# Substitutions at the interface of a minibinder with HypA

The surface covered by the binder comprised an exposed β-strand edge near the target's C-terminus, the adjacent face of its N-terminal helix and several nearby loops. The target was the archaeal hydrogenase maturation factor HypA, and the binder was an 81-residue minibinder.

Target sequence: MHEFSVMGQIVDSILEEAKKRQATKVESVDLELGDYTMLGEEQLRFAFQVLTKDTILANAALNVKHLKGRVKCRCGYDGNVPVGDDTLHKIAPILECPKCKGAAEIVEGRECIVRNIRMVVPDV

Starting binder sequence: GPREIYDTSSDGAIIKAAPDFPYEVTIRYYDVDDNEHTYVLKPGETLTVDEPVKRVEVDYSDGVPPIGPPILVIFVNEVRQ

The two are predicted to dock like this:
């Protein structure tokens, strides 16, 4: 599952960084998710719940912001292309231009960004 | 090639390439003094930026980025209490 692999990498990175910074709490994780990542919010939230159990992240808020996709095509099309549910998307799906049916270039929508992790660190 | 640019104000960053990402990408990051730092990130590799950062660029100069797990960019901010 792509969502579990992605969330696992995110959670492991946060836990490692929290340890380095001697954080006592993680309040929130702000995730920005592009339409063309093919990652589902519900699956990511489930992965977060499972992977953070019994960790300092267990009660952190997971905030998810969706970013619209945008493609450009040599034929002149510039716009959104909805992600098809009929085609194989697991390895390397191709977005078709709705005007000419050629392969469209993704210019926005690949984002998978943890924009902010709010870690509470002790005063020293 | 195509580039993704992330402007930020963070205490650090982590950039990870999925193990199955098909090629190397160039990461450029800019510290608070506008010094540019460049790193060639291999599949499965992690780059850790242990200093304040104002921008991260992901440059896919050798290819078209795949749909699916991208290069992960993680910005970290501390809250003192």
């Amino acid at each position: 599952m792509h969502e579990f692999s992605v969330m696992g990498q995110i959670v492991d990175s946060i836990l490692e960084e929290a340890k380095k910074r001697q954080a006592t709490k993680v309040e929130s994780v702000d995730l920005e998710l592009g339409d063309y990542t093919m990652l589902g919010e519900e699956q990511l939230r489930f992965a977060f719940q499972v992977l953070t159990k019994d960790t300092i992240l267990a009660n952190a808020a997971l905030n998810v912001k969706h970013l619209k996709g945008r493609v450009k095509c040599r034929c002149g099309y510039d716009g959104n292309v909805p992600v098809g549910d009929d085609t194989l998307h697991k390895i390397a799906p191709i977005l078709e231009c709705p005007k000419c049916k050629g392969a469209a270039e993704i210019v926005e929508g690949r984002e998978c960004i943890v924009r902010n992790i709010r870690m509470v660190v002790p005063d020293v | 090639g195509p580039r993704e640019i992330y402007d930020t104000s963070s205490d650090g960053a982590i950039i990870k390439a999925a193990p199955d990402f098909p090629y190397e990408v160039t990461i450029r990051y800019y510290d608070v003094d506008d010094n540019e730092h460049t790193y060639v990130l291999k599949p499965g590799e992690t780059l850790t930026v242990d200093e304040p950062v104002k921008r991260v660029e992901v440059d896919y100069s050798d290819g078209v980025p795949p749909i699916g797990p991208p290069i992960l960019v993680i910005f970290v901010n501390e809250v003192r209490q």

In the starting model, the binder's C-terminal strand paired with the target's edge strand through backbone hydrogen bonds extending from target Val114 to Asp123. Binder Leu72, Ile74, Val76 and Glu78 lay along the seam between that strand and the helix, while binder Phe75 occupied the opposite face of the sheet.

All structures and all effects on binding were computed rather than measured. Each step compared a variant of the binder with the best design up to that point, termed the reference. Substitutions were carried forward only where stated.

## The paired strand and its surroundings

Step 1 introduced Ile74Phe in the binder's pairing strand, where isoleucine had rested against target Val114 and Ile117. The modeled complex suggested that the substitution left binding essentially unchanged. Phenylalanine kept both contacts and reached target Ile10 and Ser13, while binder Leu72 lost touch with Ile10. The seam apparently accommodated a larger nonpolar group without benefiting from it.

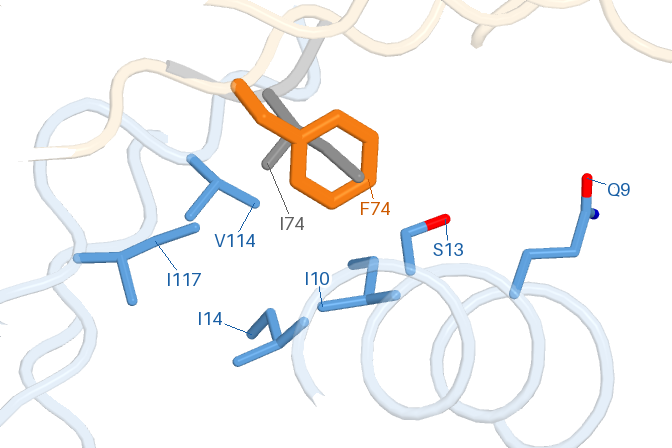
Ile74Phe, with the old side chain in gray, the new one in orange and target residues, including Ile10, Ser13, Val114 and Ile117, in blue. In every panel, a dashed line is a polar contact in that particular model; the text goes by what most predictions agree on, which may be fewer bonds.

In step 2, Arg80Val replaced an arginine that contacted target Val121 and hydrogen-bonded to the backbone of target Pro122. Recognition of the target was predicted to continue unaltered. Valine gave up the hydrogen bond but lay against target Val121 and Asp123, suggesting that the bond was dispensable or its loss offset.

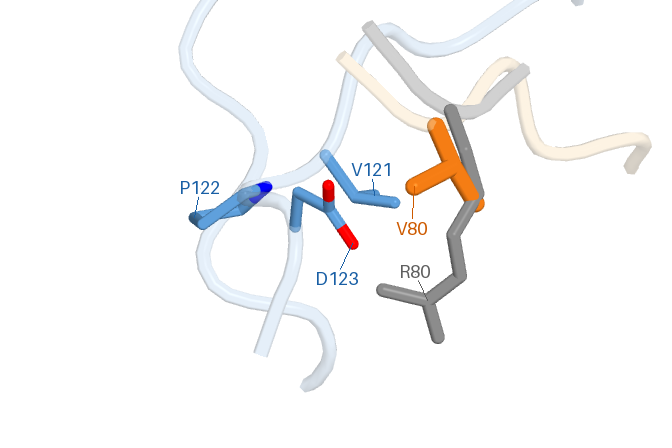
Arg80Val beside target Val121, Pro122 and Asp123.

Step 3 placed Ile67Pro in the loop preceding the pairing strand, where isoleucine had met target Met38 and Ile106. In the presence of proline, modeled binding appeared unaffected. The contacts shifted to target Ala92 and Pro93, plausibly an even exchange of nonpolar surfaces.

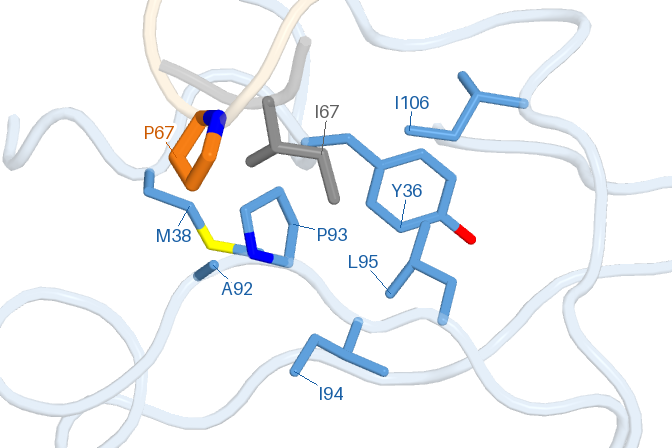
Ile67Pro among target residues including Met38, Ala92, Pro93 and Ile106.

Step 4 made Pro69Ala in the same loop, removing a ring that leaned on target His2. Once alanine was in the sequence, predicted affinity was about the same. Alanine had no persistent partner on the target, so the histidine contact probably contributed little.

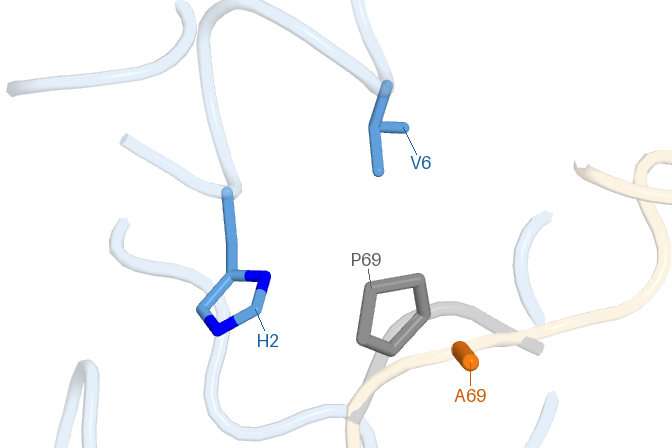
Pro69Ala near target His2 and Val6.

Step 5 tested Asp11Trp in the binder's second strand, where aspartate only grazed target Arg21. The model indicated no appreciable change in binding relative to the reference. Tryptophan likewise made only marginal contact with Arg21, and although contacts shifted elsewhere, the position seemed too peripheral to make use of a large ring.

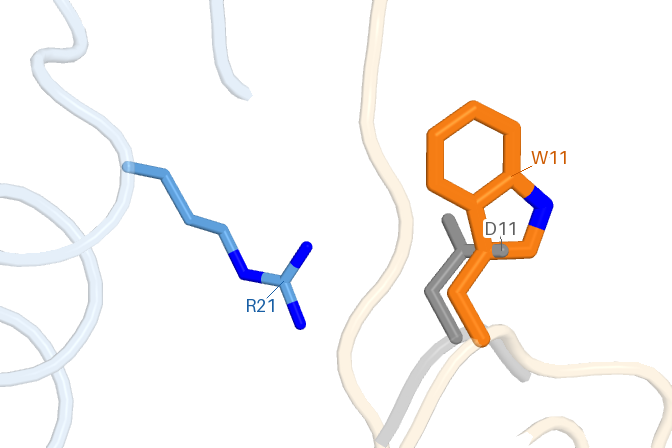
Asp11Trp near target Arg21.

Step 6 returned to the pairing strand with Glu78Val. The glutamate had lain against target Arg21 and Val121 and formed a salt bridge with the arginine. Recognition was predicted to improve with this substitution, and the variant became the reference. Valine kept both neighbors without the salt bridge, while binder Val76, Val79 and Arg80 each lost some contact. The contacts alone did not explain the gain, although valine's preference for β-strands and its nonpolar match to target Val121 may have contributed.

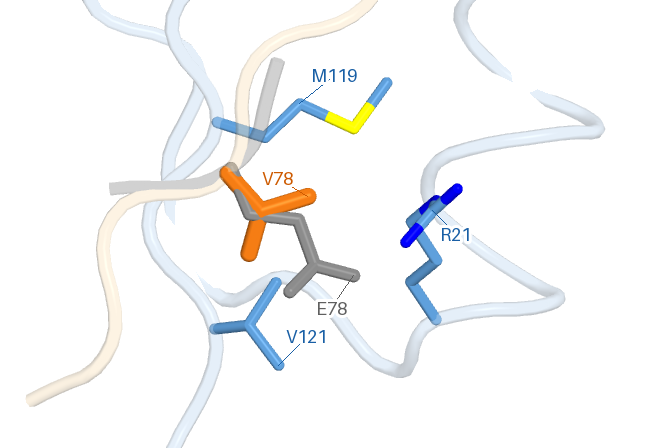
Glu78Val with target Arg21, Met119 and Val121.

In step 7, Ile71Val shortened a side chain at the start of that strand that had brushed target Cys112. With valine present, computed binding appeared unaffected. The new residue made no lasting target contact, consistent with a minor role for the deleted methyl group.

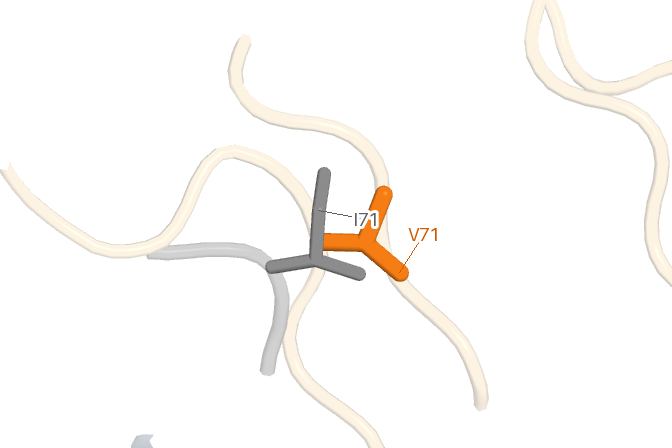
Ile71Val, with no target residue close enough to be drawn.

## The opposite face of the sheet and the strand ends

Step 8 combined Phe75Leu and Gln81Tyr. Phenylalanine had covered target Ile113 and Arg115, with backbone hydrogen bonds to Val114 and Ile117; glutamine had touched target Val120, with backbone bonds to Val121 and Asp123. Once both substitutions were in place, predicted affinity was lower. Leucine lost the target Arg115 contact and the bond to Ile117, and tyrosine exchanged the terminal pairing for contacts with target Glu27 and Arg118. Weakened strand pairing was a plausible cause, but the effects of the two substitutions could not be separated.

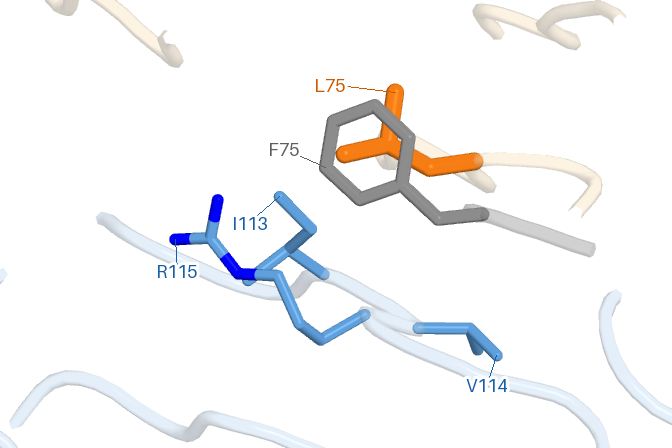
Phe75Leu with target Ile113, Val114 and Arg115.

Step 9 made Phe75Ser alone, removing the same ring from target Ile113 and Arg115. The modeled complex suggested that this loosened binding greatly. Serine retained the backbone hydrogen bonds and still touched target Arg115, but no longer reached Ile113, and binder Val76 parted from target Met119. Backbone pairing therefore seemed insufficient without a substantial nonpolar side chain across the sheet.

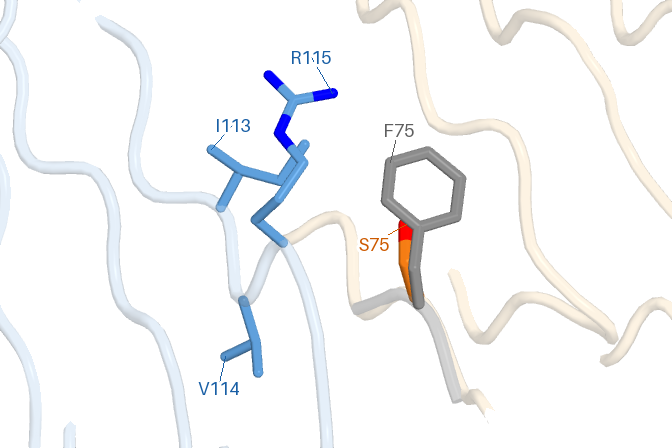
Phe75Ser with target Ile113, Val114 and Arg115.

Step 10 put acidic residues at both ends of the strand, Ile71Glu and Gln81Asp. Isoleucine had skimmed target Cys112, and glutamine had engaged target Val120, Val121 and Asp123. Recognition was expected to remain much as before. Glutamate stayed marginal, while aspartate kept its contact with target Val120 and its backbone bond to Val121 but lost the bond to Asp123. Both positions were probably exposed enough to tolerate charge.

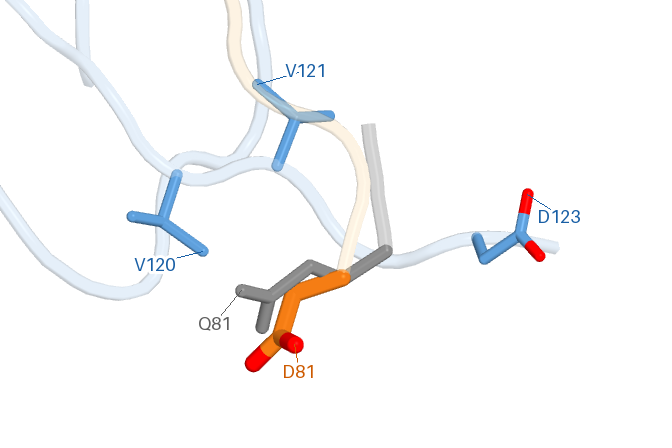
Gln81Asp beside target Val120, Val121 and Asp123.

## The target helix and neighboring loops

In step 11, Asp20Arg reversed the charge of a binder loop residue that had no stable contact with the target. In the presence of arginine, predicted binding appeared unaffected. Arginine found no regular partner either, which probably explained the indifference to charge.

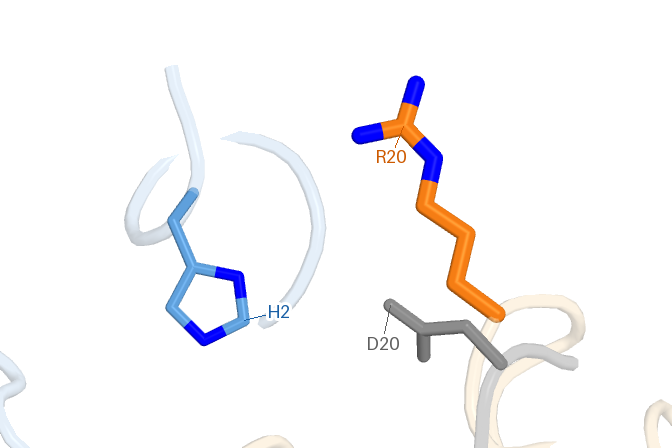
Asp20Arg near target His2.

Step 12 introduced Ala18Met nearby, where alanine had scarcely reached target Gln9. Once methionine was in the sequence, computed affinity was higher, and the substitution joined Glu78Val in the reference. Methionine lay across target Ser5, Val6 and Gln9. Hydrogen bonds also appeared from binder Lys16 to target Gln9 and between the backbones of binder Gly68 and target Tyr36. The long, flexible side chain probably helped by covering helix surface that was beyond the reach of alanine.

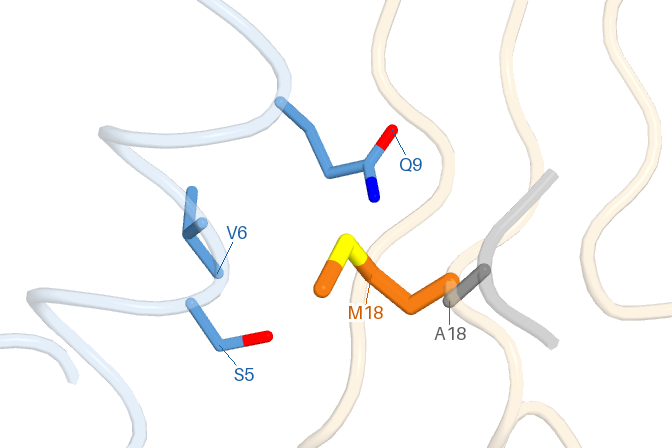
Ala18Met with target Ser5, Val6 and Gln9.

Step 13 paired Glu4Gln with Ile67Val. The glutamate, in the binder's first strand, had no consistent target contact, whereas the isoleucine now touched target Tyr36, Met38 and Leu95. The model suggested that the pair did not alter binding. Glutamine grazed target Arg110 and valine settled against target Pro93, again implying that position 67 could change partners at little cost.

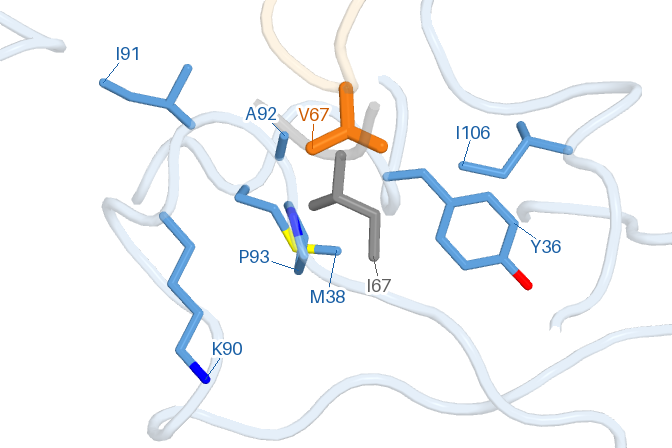
Ile67Val among target residues including Tyr36, Met38 and Pro93.

In step 14, Ile74Arg replaced the isoleucine that sat against target Val114 and Ile117. Recognition was predicted to deteriorate severely. Arginine hydrogen-bonded to target Ser13 and the backbone of Gln9 and contacted Ile10 and Val114, but not Ile117; binder Met18 also lost target Val6. Because phenylalanine had been tolerated here, size alone was an unlikely explanation. More probably, the new hydrogen bonds could not repay the cost of stripping water from a charged group in a nonpolar seam.

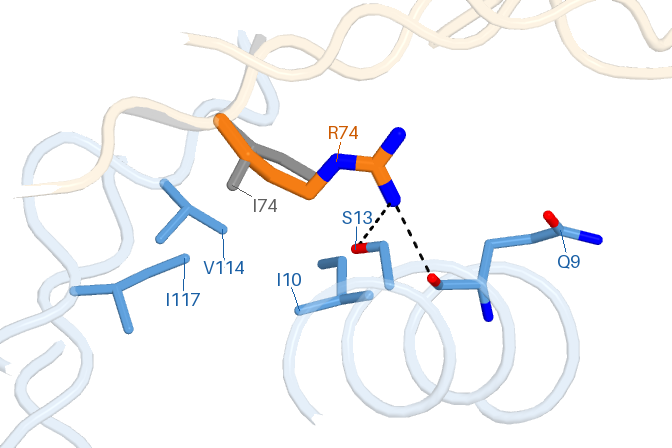
Ile74Arg with target Gln9, Ile10, Ser13, Val114 and Ile117.

## The loop leading into the paired strand

Step 15 combined Pro66Tyr and Ile71Val. Proline had made glancing contact with target Pro93, Ile106 and Arg110, and isoleucine by then shared a backbone hydrogen bond with target Cys112. In the presence of both substitutions, modeled binding appeared enhanced, and both entered the reference. The backbone of binder Tyr66 bonded to target Arg110 and that of binder Ile67 to target His2, although Ile67 left target Tyr36 and Met38. Valine only brushed target Cys112. Since Ile71Val alone had been neutral on an earlier reference, position 66 was the likelier contributor, perhaps because replacing proline freed the loop backbone. A joint effect was not excluded.

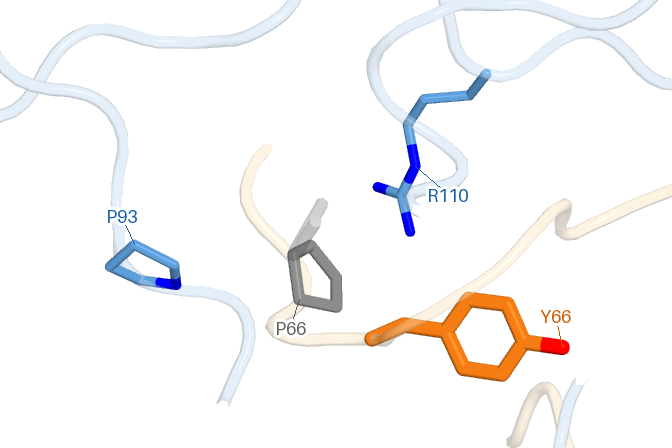
Pro66Tyr near target Pro93 and Arg110.

Step 16 made Tyr66Gly, deleting the side chain of the residue whose backbone bonded to target Arg110. With glycine in the sequence, expected affinity was unchanged, and the reference kept tyrosine. Glycine lightly touched target Ile91, Ala92, Pro93 and Arg110 without retaining that bond. Neither the aromatic ring nor the bond seemed essential, supporting the inference that the absence of proline mattered more.

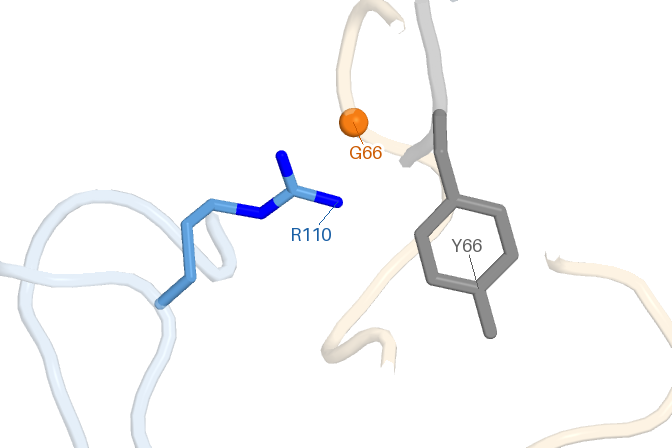
Tyr66Gly near target Arg110.

Step 17 joined Ile14Trp with Pro69Arg. The isoleucine, in the binder's second strand, had contacted target Ser13 and Glu17, while the proline now nestled among target Val6, Thr37, Leu39 and Cys112. The modeled complex suggested looser binding than in the reference. Tryptophan touched target Ser13 and Glu16 and hydrogen-bonded to Glu17, but arginine only skimmed target Thr37, and binder Ile67 lost its bond to target His2. A poor fit of arginine in the proline's niche was plausible, though tryptophan could also have contributed.

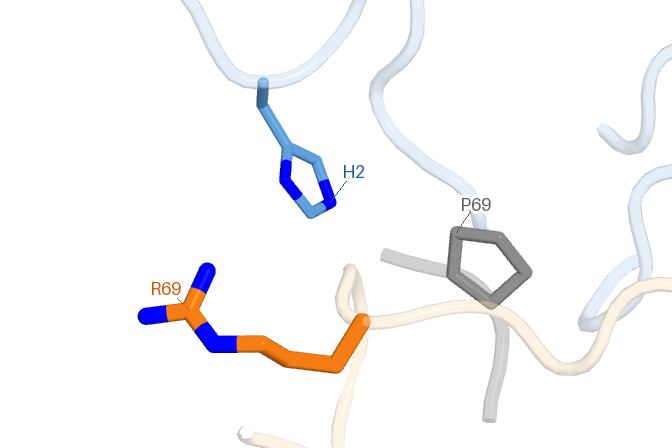
Pro69Arg near target His2, with the old binder superimposed on the new pose.

Step 18 combined Asp7Ala and Pro69Tyr. The aspartate, in the binder's first strand, had bonded through its backbone to target Arg115, and the proline occupied the niche just described. With these substitutions, recognition was predicted to deteriorate. Alanine preserved the backbone bond, whereas tyrosine held no sustained target contact. Given the earlier tolerance of Pro69Ala, excess bulk at position 69 seemed a likelier cause than loss of proline itself, although neither large residue was tested alone.

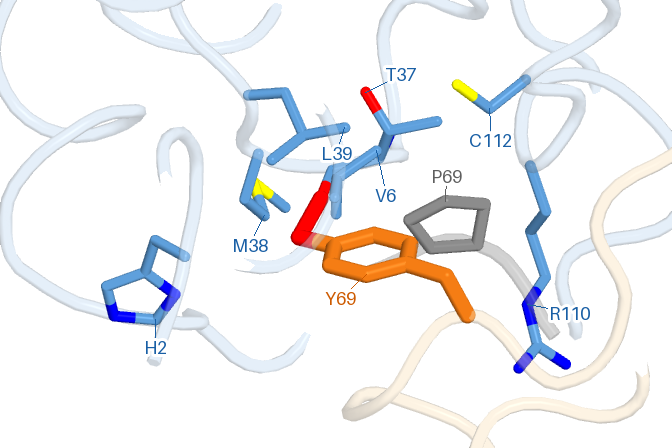
Pro69Tyr among target residues including Val6, Thr37, Leu39 and Cys112.

In step 19, Val64Ala trimmed a loop residue that had only fleeting contact with target Arg110. In the presence of alanine, computed binding appeared unaffected. Alanine made no persistent contact, and binder Ile67 regained target Met38. Position 64 probably lay outside the productive interface.

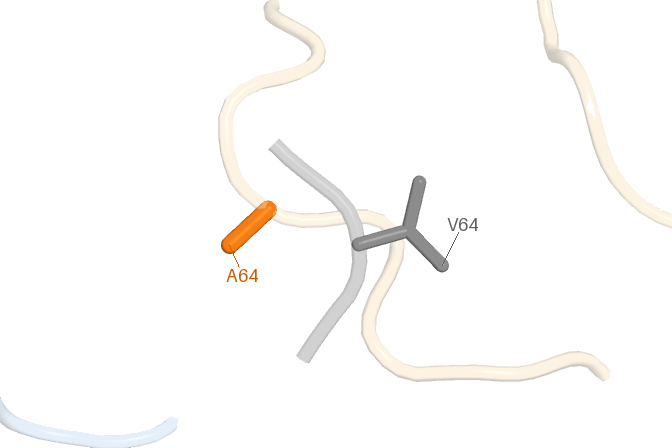
Val64Ala, with no target residue near enough to be shown.

## The interface as a whole

The best design was the reference established in step 15, carrying Ala18Met, Pro66Tyr, Ile71Val and Glu78Val. Its predicted binding was far better than that of the starting design, and its interface was modeled with confidence.

Final binder sequence: GPREIYDTSSDGAIIKAMPDFPYEVTIRYYDVDDNEHTYVLKPGETLTVDEPVKRVEVDYSDGVPYIGPPVLVIFVNVVRQ

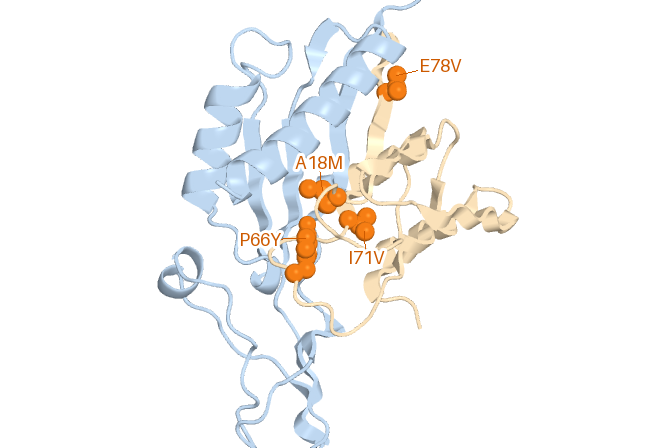
The final complex, with the target in pale blue, the binder in pale orange and side chains that differ from the start as orange spheres.

The predictions favored a binder whose residues 73 to 81 paired with the edge strand of HypA, supported by nonpolar side chains on both faces of the sheet. Binder position 74 called for a hydrophobic residue, isoleucine or phenylalanine, in the seam beside the helix, and position 75 was best served by phenylalanine across target Ile113 and Arg115. Valine was preferred to a salt-bridging glutamate at binder position 78, and methionine to alanine at position 18, against the target helix. The binder's loop appeared to favor a residue other than proline at position 66 and a compact one at position 69, while positions 11, 20, 64, 67, 71 and 80 tolerated the replacements tried.

The predictions argued most strongly against a charged side chain at binder position 74, even one that added hydrogen bonds, and against a small polar residue at position 75. Less certainly, because the evidence came from paired substitutions, they also disfavored bulky residues at position 69 and changes that disrupted pairing at the end of the strand.